A binder for this site on the putative Se/S carrier protein-like domain-containing protein from Clostridiaceae has to handle mixed chemistry. Greasy isoleucine, methionine and proline side chains lie near an exposed loop backbone and a helical histidine, whose ring can either pack against a neighbor or form hydrogen bonds.

The target sequence: MDIYYVITFQNTHGAISGESILKNNNIKVEIMPTPTVITKSCGISIKIETEFIEQVKSLVEKGELVIKNIYEKSGTGYKTYTI

The starting binder, a 121-residue nanobody: QVQLQESGGGLVQAGGSLRLSCAASGRFTKILFMGWYRQAPGKERELVATILGSGTKVYADSVRGRFTIARDNAKNTVYLQMNSLNPEDTAVYYCNAGFRLAETGENAEYWGQGTQVTVSS

Computed backbone of the complex, before any changes:
């Protein structure tokens, strides 16, 4: 079972800024369409692999990365990931 | 301020093709992204495709392989080529774009008025 994380943003400008910040921290990112089951978010999200989730949490806690939510993808479902 | 002008919608038979255009005009120094959302009756507006300033293209899963987004930088215009259309593609298609404004240097997001695409069976 492959687990990965989807970072959502308030708007597209936030997603573009978030991509830059993550890349500058040597985190592998993949731009993806926001899953349709996730509402009230802009249509652009960032996929990250499990190995980077703790570093992402640290960036959010320090205020260096601004996001709306993080979701964990496991199998066919998404669940909110608590920061 | 920036204006977005959409064109190319209409009625088409299932299996057919349409090409949407969205031209940006106004006072901006940079295009940050340009793309398309759609909204069918009774449904939430959803991403169709967008192209980022980096050139990265993002497609909704429902249109991947059938729709192609492209930008003509000389004309500040984004195109959406829609092939193999089916009735579920029927929706109002909205151009959506972000720019760095020339007067303020700030980033701003704009929406077009929408163009109807109707795919008949």
């Amino acid at each position: 079972m492959d687990i990965y994380y989807v970072i959502t943003f308030q708007n597209t400008h936030g997603a573009i800024s978030g991509e830059s910040i993550l890349k500058n921290n040597n985190i592998k990112v993949e731009i993806m369409p926001t899953p349709t089951v996730i509402t009230k978010s802009c249509g652009i999200s960032i996929k990250i692999e499990t190995e980077f989730i703790e570093q992402v949490k640290s960036l959010v806690e320090k205020g260096e990365l601004v996001i709306k939510n993080i979701y964990e993808k496991s199998g066919t479902g998404y669940k909110t990931y608590t920061i | 301020q920036v204006q977005l002008q959409e064109s190319g919608g209409g009625l088409v038979q299932a299996g057919g093709s349409l090409r949407l255009s969205c031209a940006a005009s106004g006072r901006f120094t940079k295009i940050l992204f340009m793309g398309w959302y759609r909204q069918a009756p009774g449904k939430e507006r959803e991403l169709v495709a967008t192209i980022l300033g980096s050139g990265t293209k993002v497609y909704a899963d429902s249109v991947r392989g059938r729709f192609t987004i492209a930008r003509d930088n000389a004309k500040n215009t984004v195109y959406l080529q829609m092939n193999s259309l089916n009735p579920e593609d029927t929706a109002v298609y909205y151009c959506n774009a972000g720019f760095r404004l020339a007067e303020t240097g700030e980033n701003a997001e704009y929406w077009g008025q929408g163009t109807q695409v109707t795919v008949s069976s």

Numbering runs sequentially along each chain, without an antibody scheme. All structures and effects on binding described here were computed, and none was tested experimentally.

At the start, the binder's Phe33, Leu52 and Asn107 met the target helix carrying Thr12, His13 and Ile16. Its Leu47, Thr50 and Val58 covered the target's Ile31 to Pro33 strand and the loop residues Gly43 and Ile44. From the framework, Tyr37 hydrogen-bonded to the backbone of target Gly43, and Glu44 lay against target Thr39. At each step, a script mutated the best sequence so far, the working design.

## Step 1: T56S + A108H

With T56S + A108H, predicted affinity fell. Thr56 in CDR2 had brushed target Ile31, and Ala108 in CDR3 had brushed target His13. Neither replacement kept a steady contact, so these light touches may have contributed something.

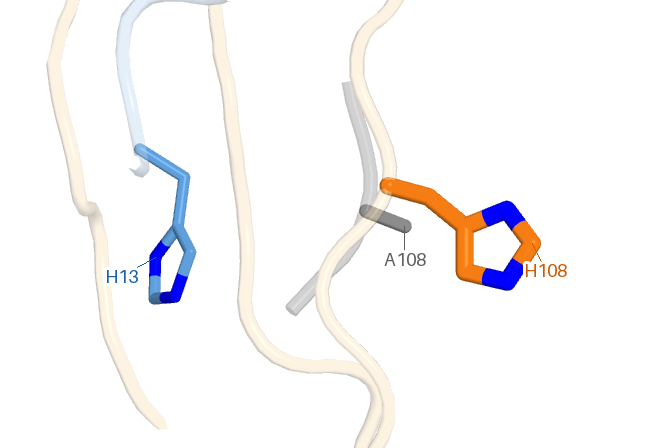
A108H beside target His13, with the old side chain gray, the new one orange and the target blue. Each close-up shows one of several predicted models, with close polar atoms joined by dashes; the description keeps to bonds found in a majority of the models.

## Step 2: G98I + E109D

Once G98I + E109D was in the sequence, computed affinity was much lower. Both CDR3 residues had grazed target His13, with Glu109 also reaching Asn11. The variant had no reliable pose, so crowding by the branched isoleucine was only one possible cause.

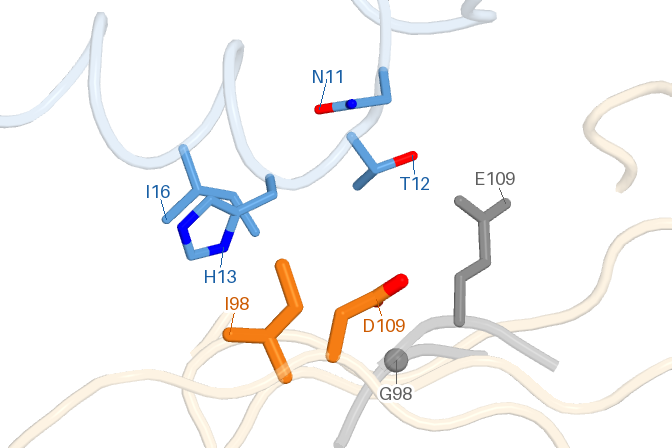
G98I + E109D with target Asn11, Thr12, His13 and Ile16.

## Step 3: F33Q + L52V

When the binder carried F33Q + L52V, its expected affinity dropped sharply. Phe33 in CDR1 had covered target Thr12, His13 and Ile16, while Leu52 in CDR2 leaned on Ile16. A polar amide and a shorter side chain plausibly weakened this hydrophobic cover, though no dependable complex emerged to show it.

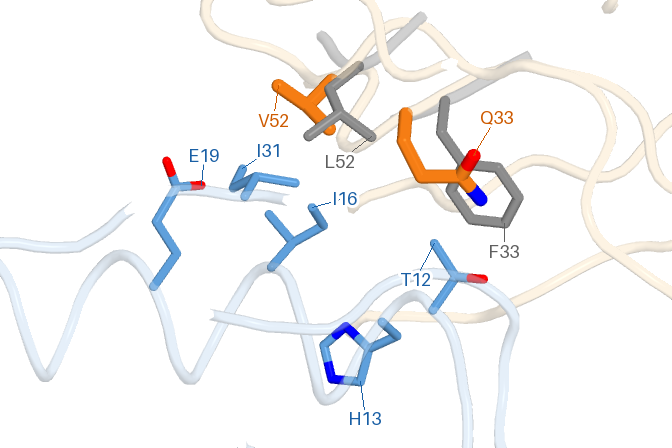
F33Q + L52V with target Thr12, His13 and Ile16.

## Step 4: L52A + F99L

With L52A + F99L, modeled affinity fell steeply, and the binder could not be placed with confidence. Alanine lacks the reach that had brought Leu52 against target Ile16. That seemed a likelier cause than changing CDR3's Phe99, which had only skimmed target His13.

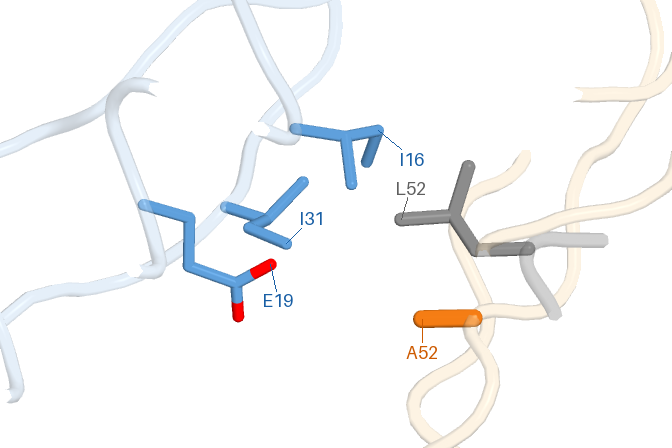
L52A with target Ile16, Glu19 and Ile31.

## Step 5: L32A + G98S

Once L32A + G98S was in place, predicted affinity was essentially unchanged. Ala32 in CDR1 grazed target His13 and Ile16, as leucine had. Ser98 gained packing and a hydrogen bond with His13, perhaps offset by the cost of shedding water. The starting sequence remained the working design.

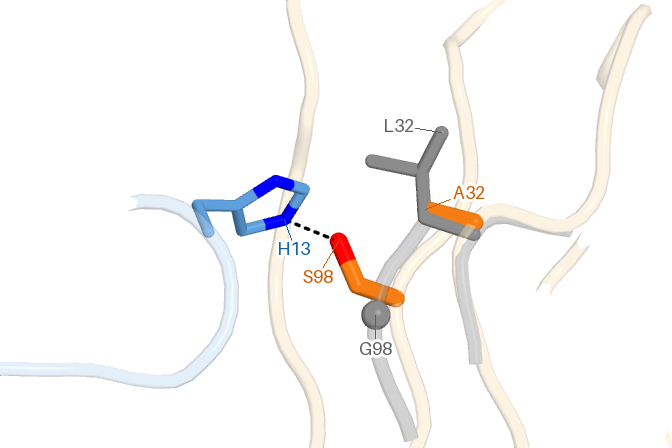
L32A + G98S around target His13.

## Step 6: Y59I + G98Q

When the binder carried Y59I + G98Q, its computed affinity plunged. Tyr59 in CDR2 had lightly touched target Pro33, and Gly98 had bordered target His13. Glutamine, like isoleucine, may have been too large at 98, but there was no trustworthy pose to check.

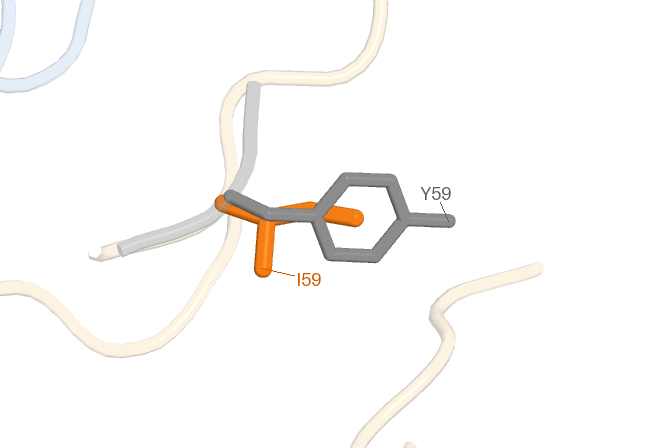
Y59I, with no target residue close enough to draw.

## Step 7: F99W + A108Q

With F99W + A108Q, predicted affinity rose, and this became the working design. Trp99 still only skimmed target His13, but position 108 went from a light touch to a backbone hydrogen bond with it. Elsewhere, binder Leu32 settled against His13, while binder Val58 lost its packing on target Ile31. Since the new bond used the binder's backbone, a shift in CDR3 may have mattered more than glutamine's amide.

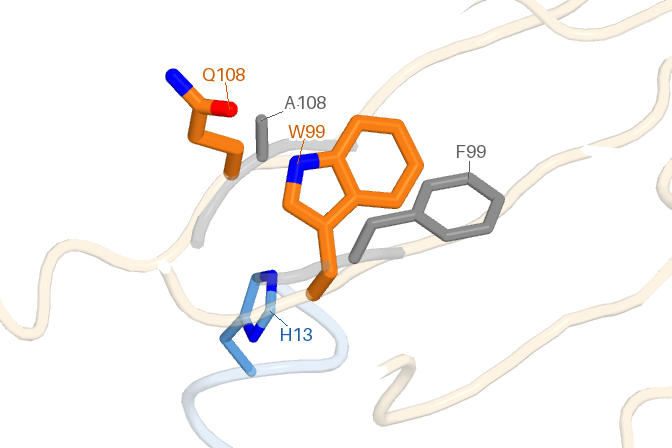
F99W + A108Q around target His13.

## Step 8: T29S + L32N

Once T29S + L32N was in CDR1, expected affinity was higher, and both mutations were kept. Position 29 had no steady target contact before or after. Asn32 retained leucine's packing against target His13 and added a hydrogen bond, while the bond from binder Gln108 disappeared. An amide suits histidine's ring nitrogens, making Asn32 the likelier contributor, though it was not tested alone.

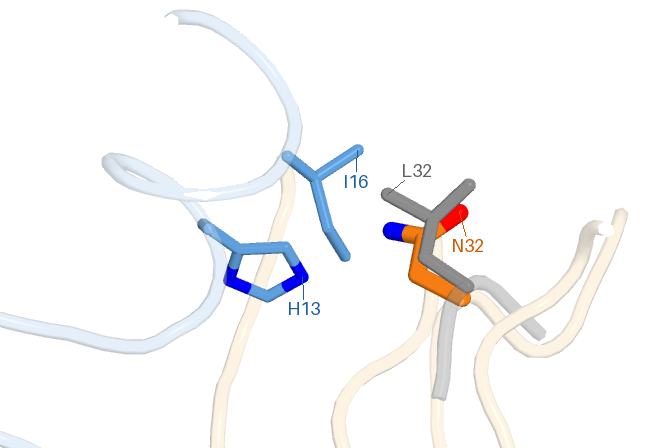
L32N with target His13 and Ile16.

## Step 9: V58A + G98N

When the binder carried V58A + G98N, its modeled affinity fell a long way, leaving the pose uncertain. Val58 in CDR2 had nestled among target Met32, Pro33 and Ile44. Alanine may have underfilled that hydrophobic patch, or Asn98 may have crowded the space beside target His13.

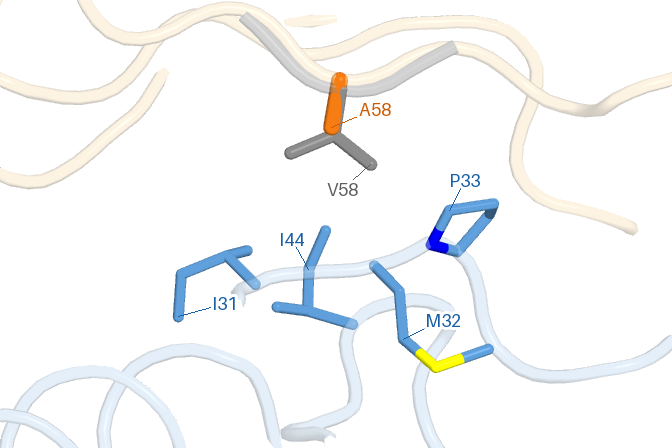
V58A laid onto the working design's pose, with target Ile31, Met32, Pro33 and Ile44.

## Step 10: N107D + Q108A

With N107D + Q108A, predicted affinity stayed about where it was, and the pair was not adopted. Asp107 in CDR3 rested against target His13 as asparagine had, and position 108 still grazed it. Similar shape apparently mattered more than charge at 107.

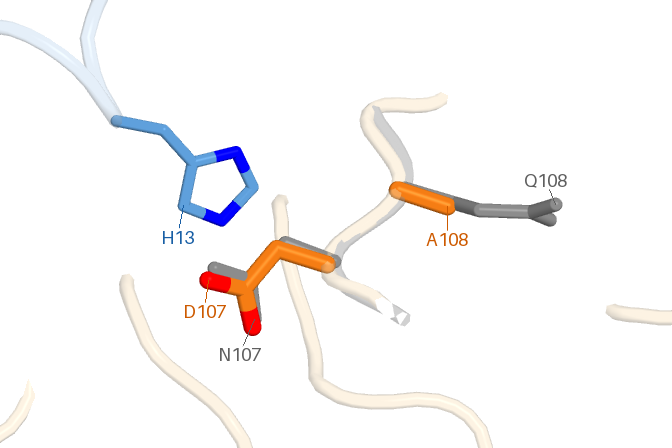
N107D + Q108A beside target His13.

## Step 11: V58A + Y59H + G98S

Once V58A + Y59H + G98S was introduced, computed affinity was far lower, with no credible pose. Ser98 had been tolerated beside target His13 in step 5, and Tyr59 had only brushed target Pro33. Suspicion therefore fell on trimming Val58 away from target Met32, Pro33 and Ile44.

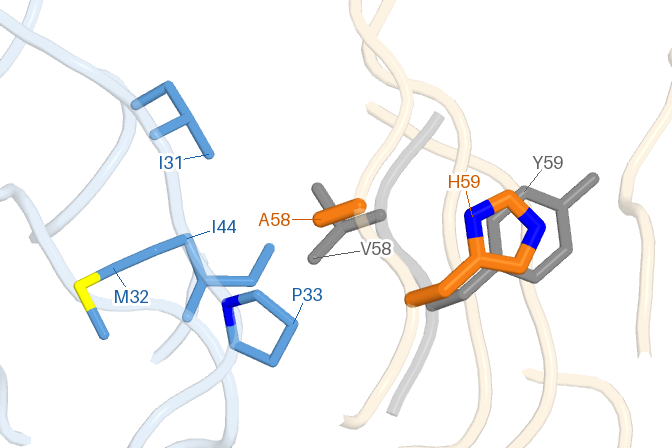
V58A + Y59H with target Ile31, Met32, Pro33 and Ile44.

## Step 12: F33G + T50S

When the binder carried F33G + T50S, its expected affinity dropped heavily. Glycine removed the ring that had covered the target helix, and serine took a methyl group from the CDR2 residue that had met target Ile44. Lost packing was a reasonable explanation, although the new arrangement was unresolved.

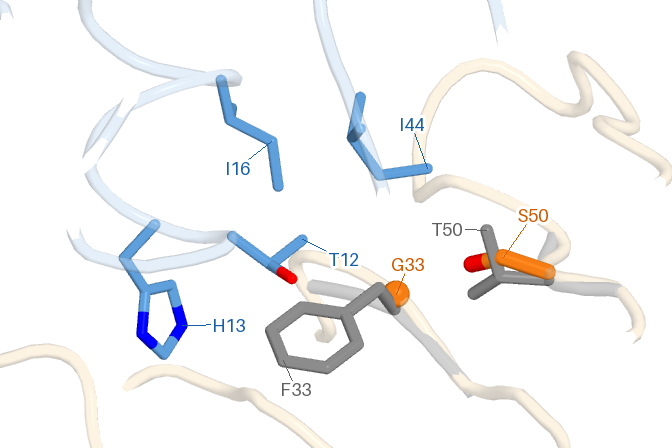
F33G + T50S laid onto the working design's pose, with target Thr12, His13, Ile16 and Ile44.

## Step 13: K57R + W99F + Q108A

With K57R + W99F + Q108A, modeled affinity rose, and all three were carried forward, reversing step 7. Position 57 in CDR2 had no steady target contact as lysine or arginine, and positions 99 and 108 still just grazed target His13. The contacts did not explain the gain.

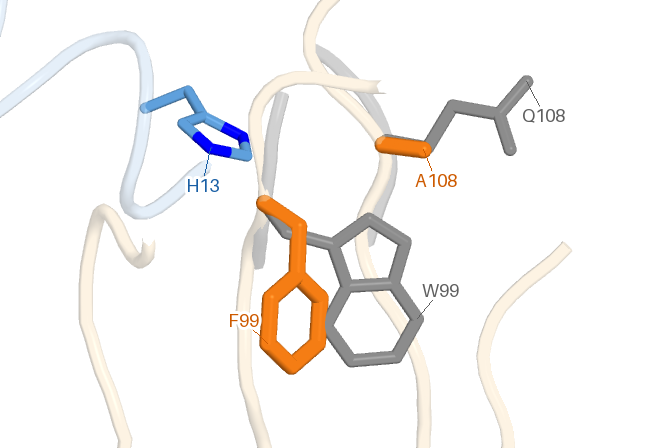
W99F + Q108A near target His13.

## Step 14: L52Y + F99R

Once L52Y + F99R was in the sequence, predicted affinity was much lower, and no convincing pose remained. Tyrosine may have been too bulky where leucine had fitted against target Ile16. Arg99 also brought a positive charge to a position bordering target His13, so either could have been responsible.

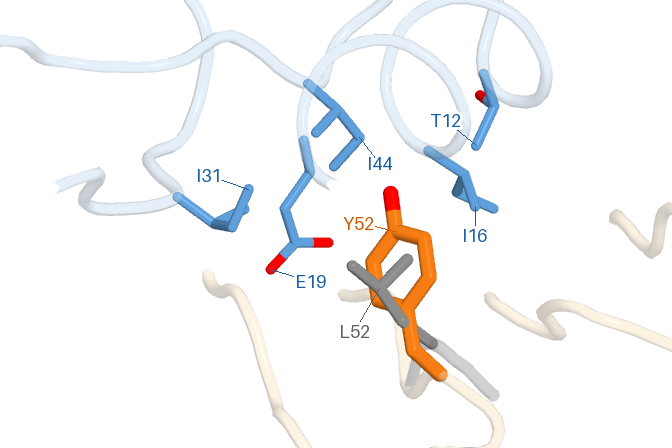
L52Y laid onto the working design's pose, with target Thr12, Ile16, Glu19, Ile31 and Ile44.

## Step 15: T56F + E109N

When the binder carried T56F + E109N, its computed affinity fell. Position 56 traded a light touch on target Ile31 for packing against Tyr4 and Lys47, while position 109 left target Asn11 and His13 to graze Ile44. The binder had adopted a different pose, so the ring's new contacts were not simply additions to the old interface.

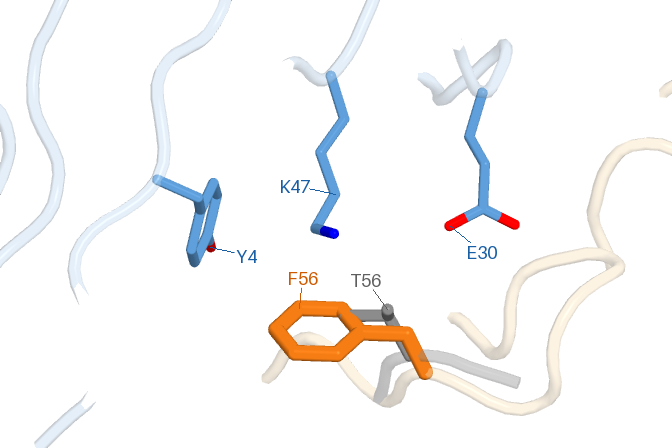
T56F with target Tyr4, Glu30 and Lys47, the old binder laid onto the new pose.

## Step 16: T56I + E109D

With T56I + E109D, expected affinity fell sharply. Ile56 brushed target Glu19 instead of Ile31, and the shorter Asp109 kept glutamate's faint contacts with target Asn11 and His13. Such small changes did not account for so large a loss.

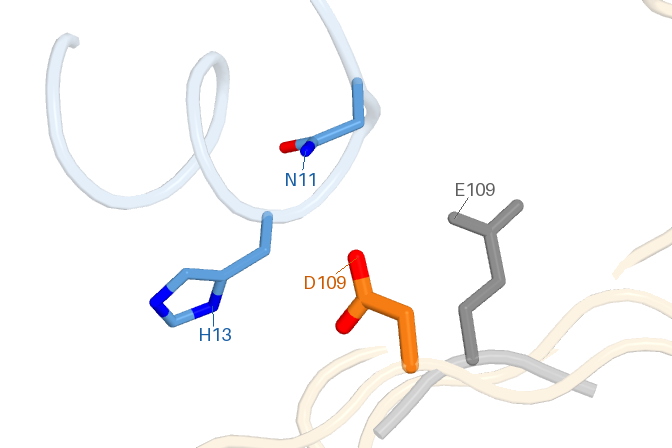
E109D with target Asn11 and His13.

## Step 17: F33S + T50L + V58K

Once F33S + T50L + V58K was in place, predicted affinity was far lower, and the binder had no reliable placement. Ser33 lacked the ring that had covered the target helix, Leu50 added bulk where threonine had met target Ile44, and Lys58 put a charge where valine had faced nonpolar side chains. Any of these could have disrupted the interface.

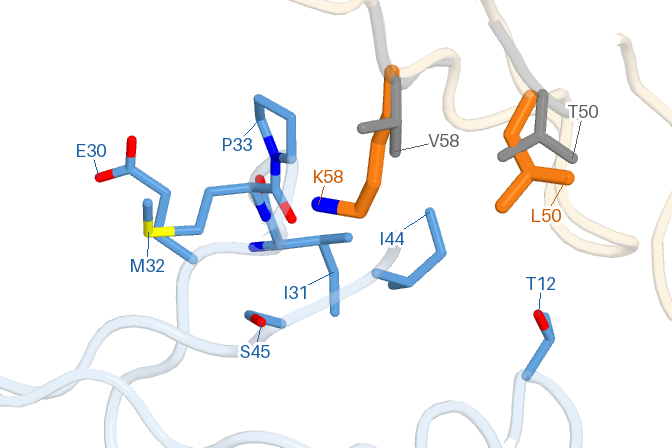
T50L + V58K laid onto the working design's pose, with target residues including Ile31, Met32, Pro33 and Ile44.

## The resulting design

The best design came from step 13: QVQLQESGGGLVQAGGSLRLSCAASGRFSKINFMGWYRQAPGKERELVATILGSGTRVYADSVRGRFTIARDNAKNTVYLQMNSLNPEDTAVYYCNAGFRLAETGENAEYWGQGTQVTVSS

It differed from the start by T29S + L32N + K57R. Its predicted binding was far better, and its interface was modeled with moderate confidence.

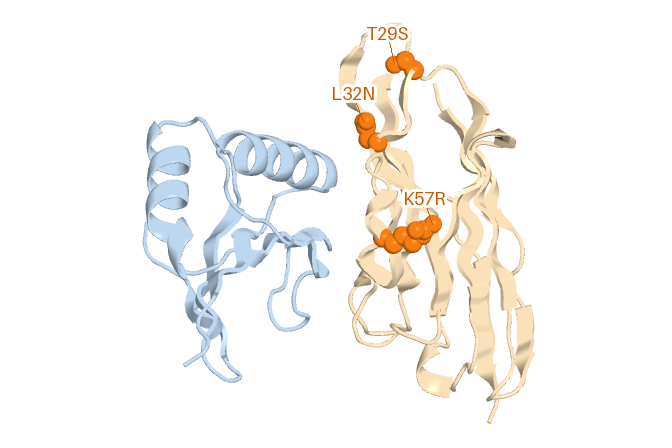
The final complex, with the target pale blue, the binder pale orange and the side chains of T29S + L32N + K57R as orange spheres.

## What this target wants

The predictions favored a closely fitted hydrophobic core on the binder: aromatic Phe33 over the target helix, medium-sized Leu52 against target Ile16, Thr50 against Ile44, and compact Val58 across the strand. Every variant that altered these fared far worse, although each carried several mutations. The framework's Tyr37 and Leu47, never varied, supplied a hydrogen bond and packing at target Gly43.

Around target His13, the predictions favored a small hydrogen-bonding residue, Asn32, and accepted asparagine or aspartate at binder position 107. They argued for keeping Thr56 and Glu109, and against anything larger than serine at 98, losing the ring at 33, resizing 52, or shrinking or charging 58.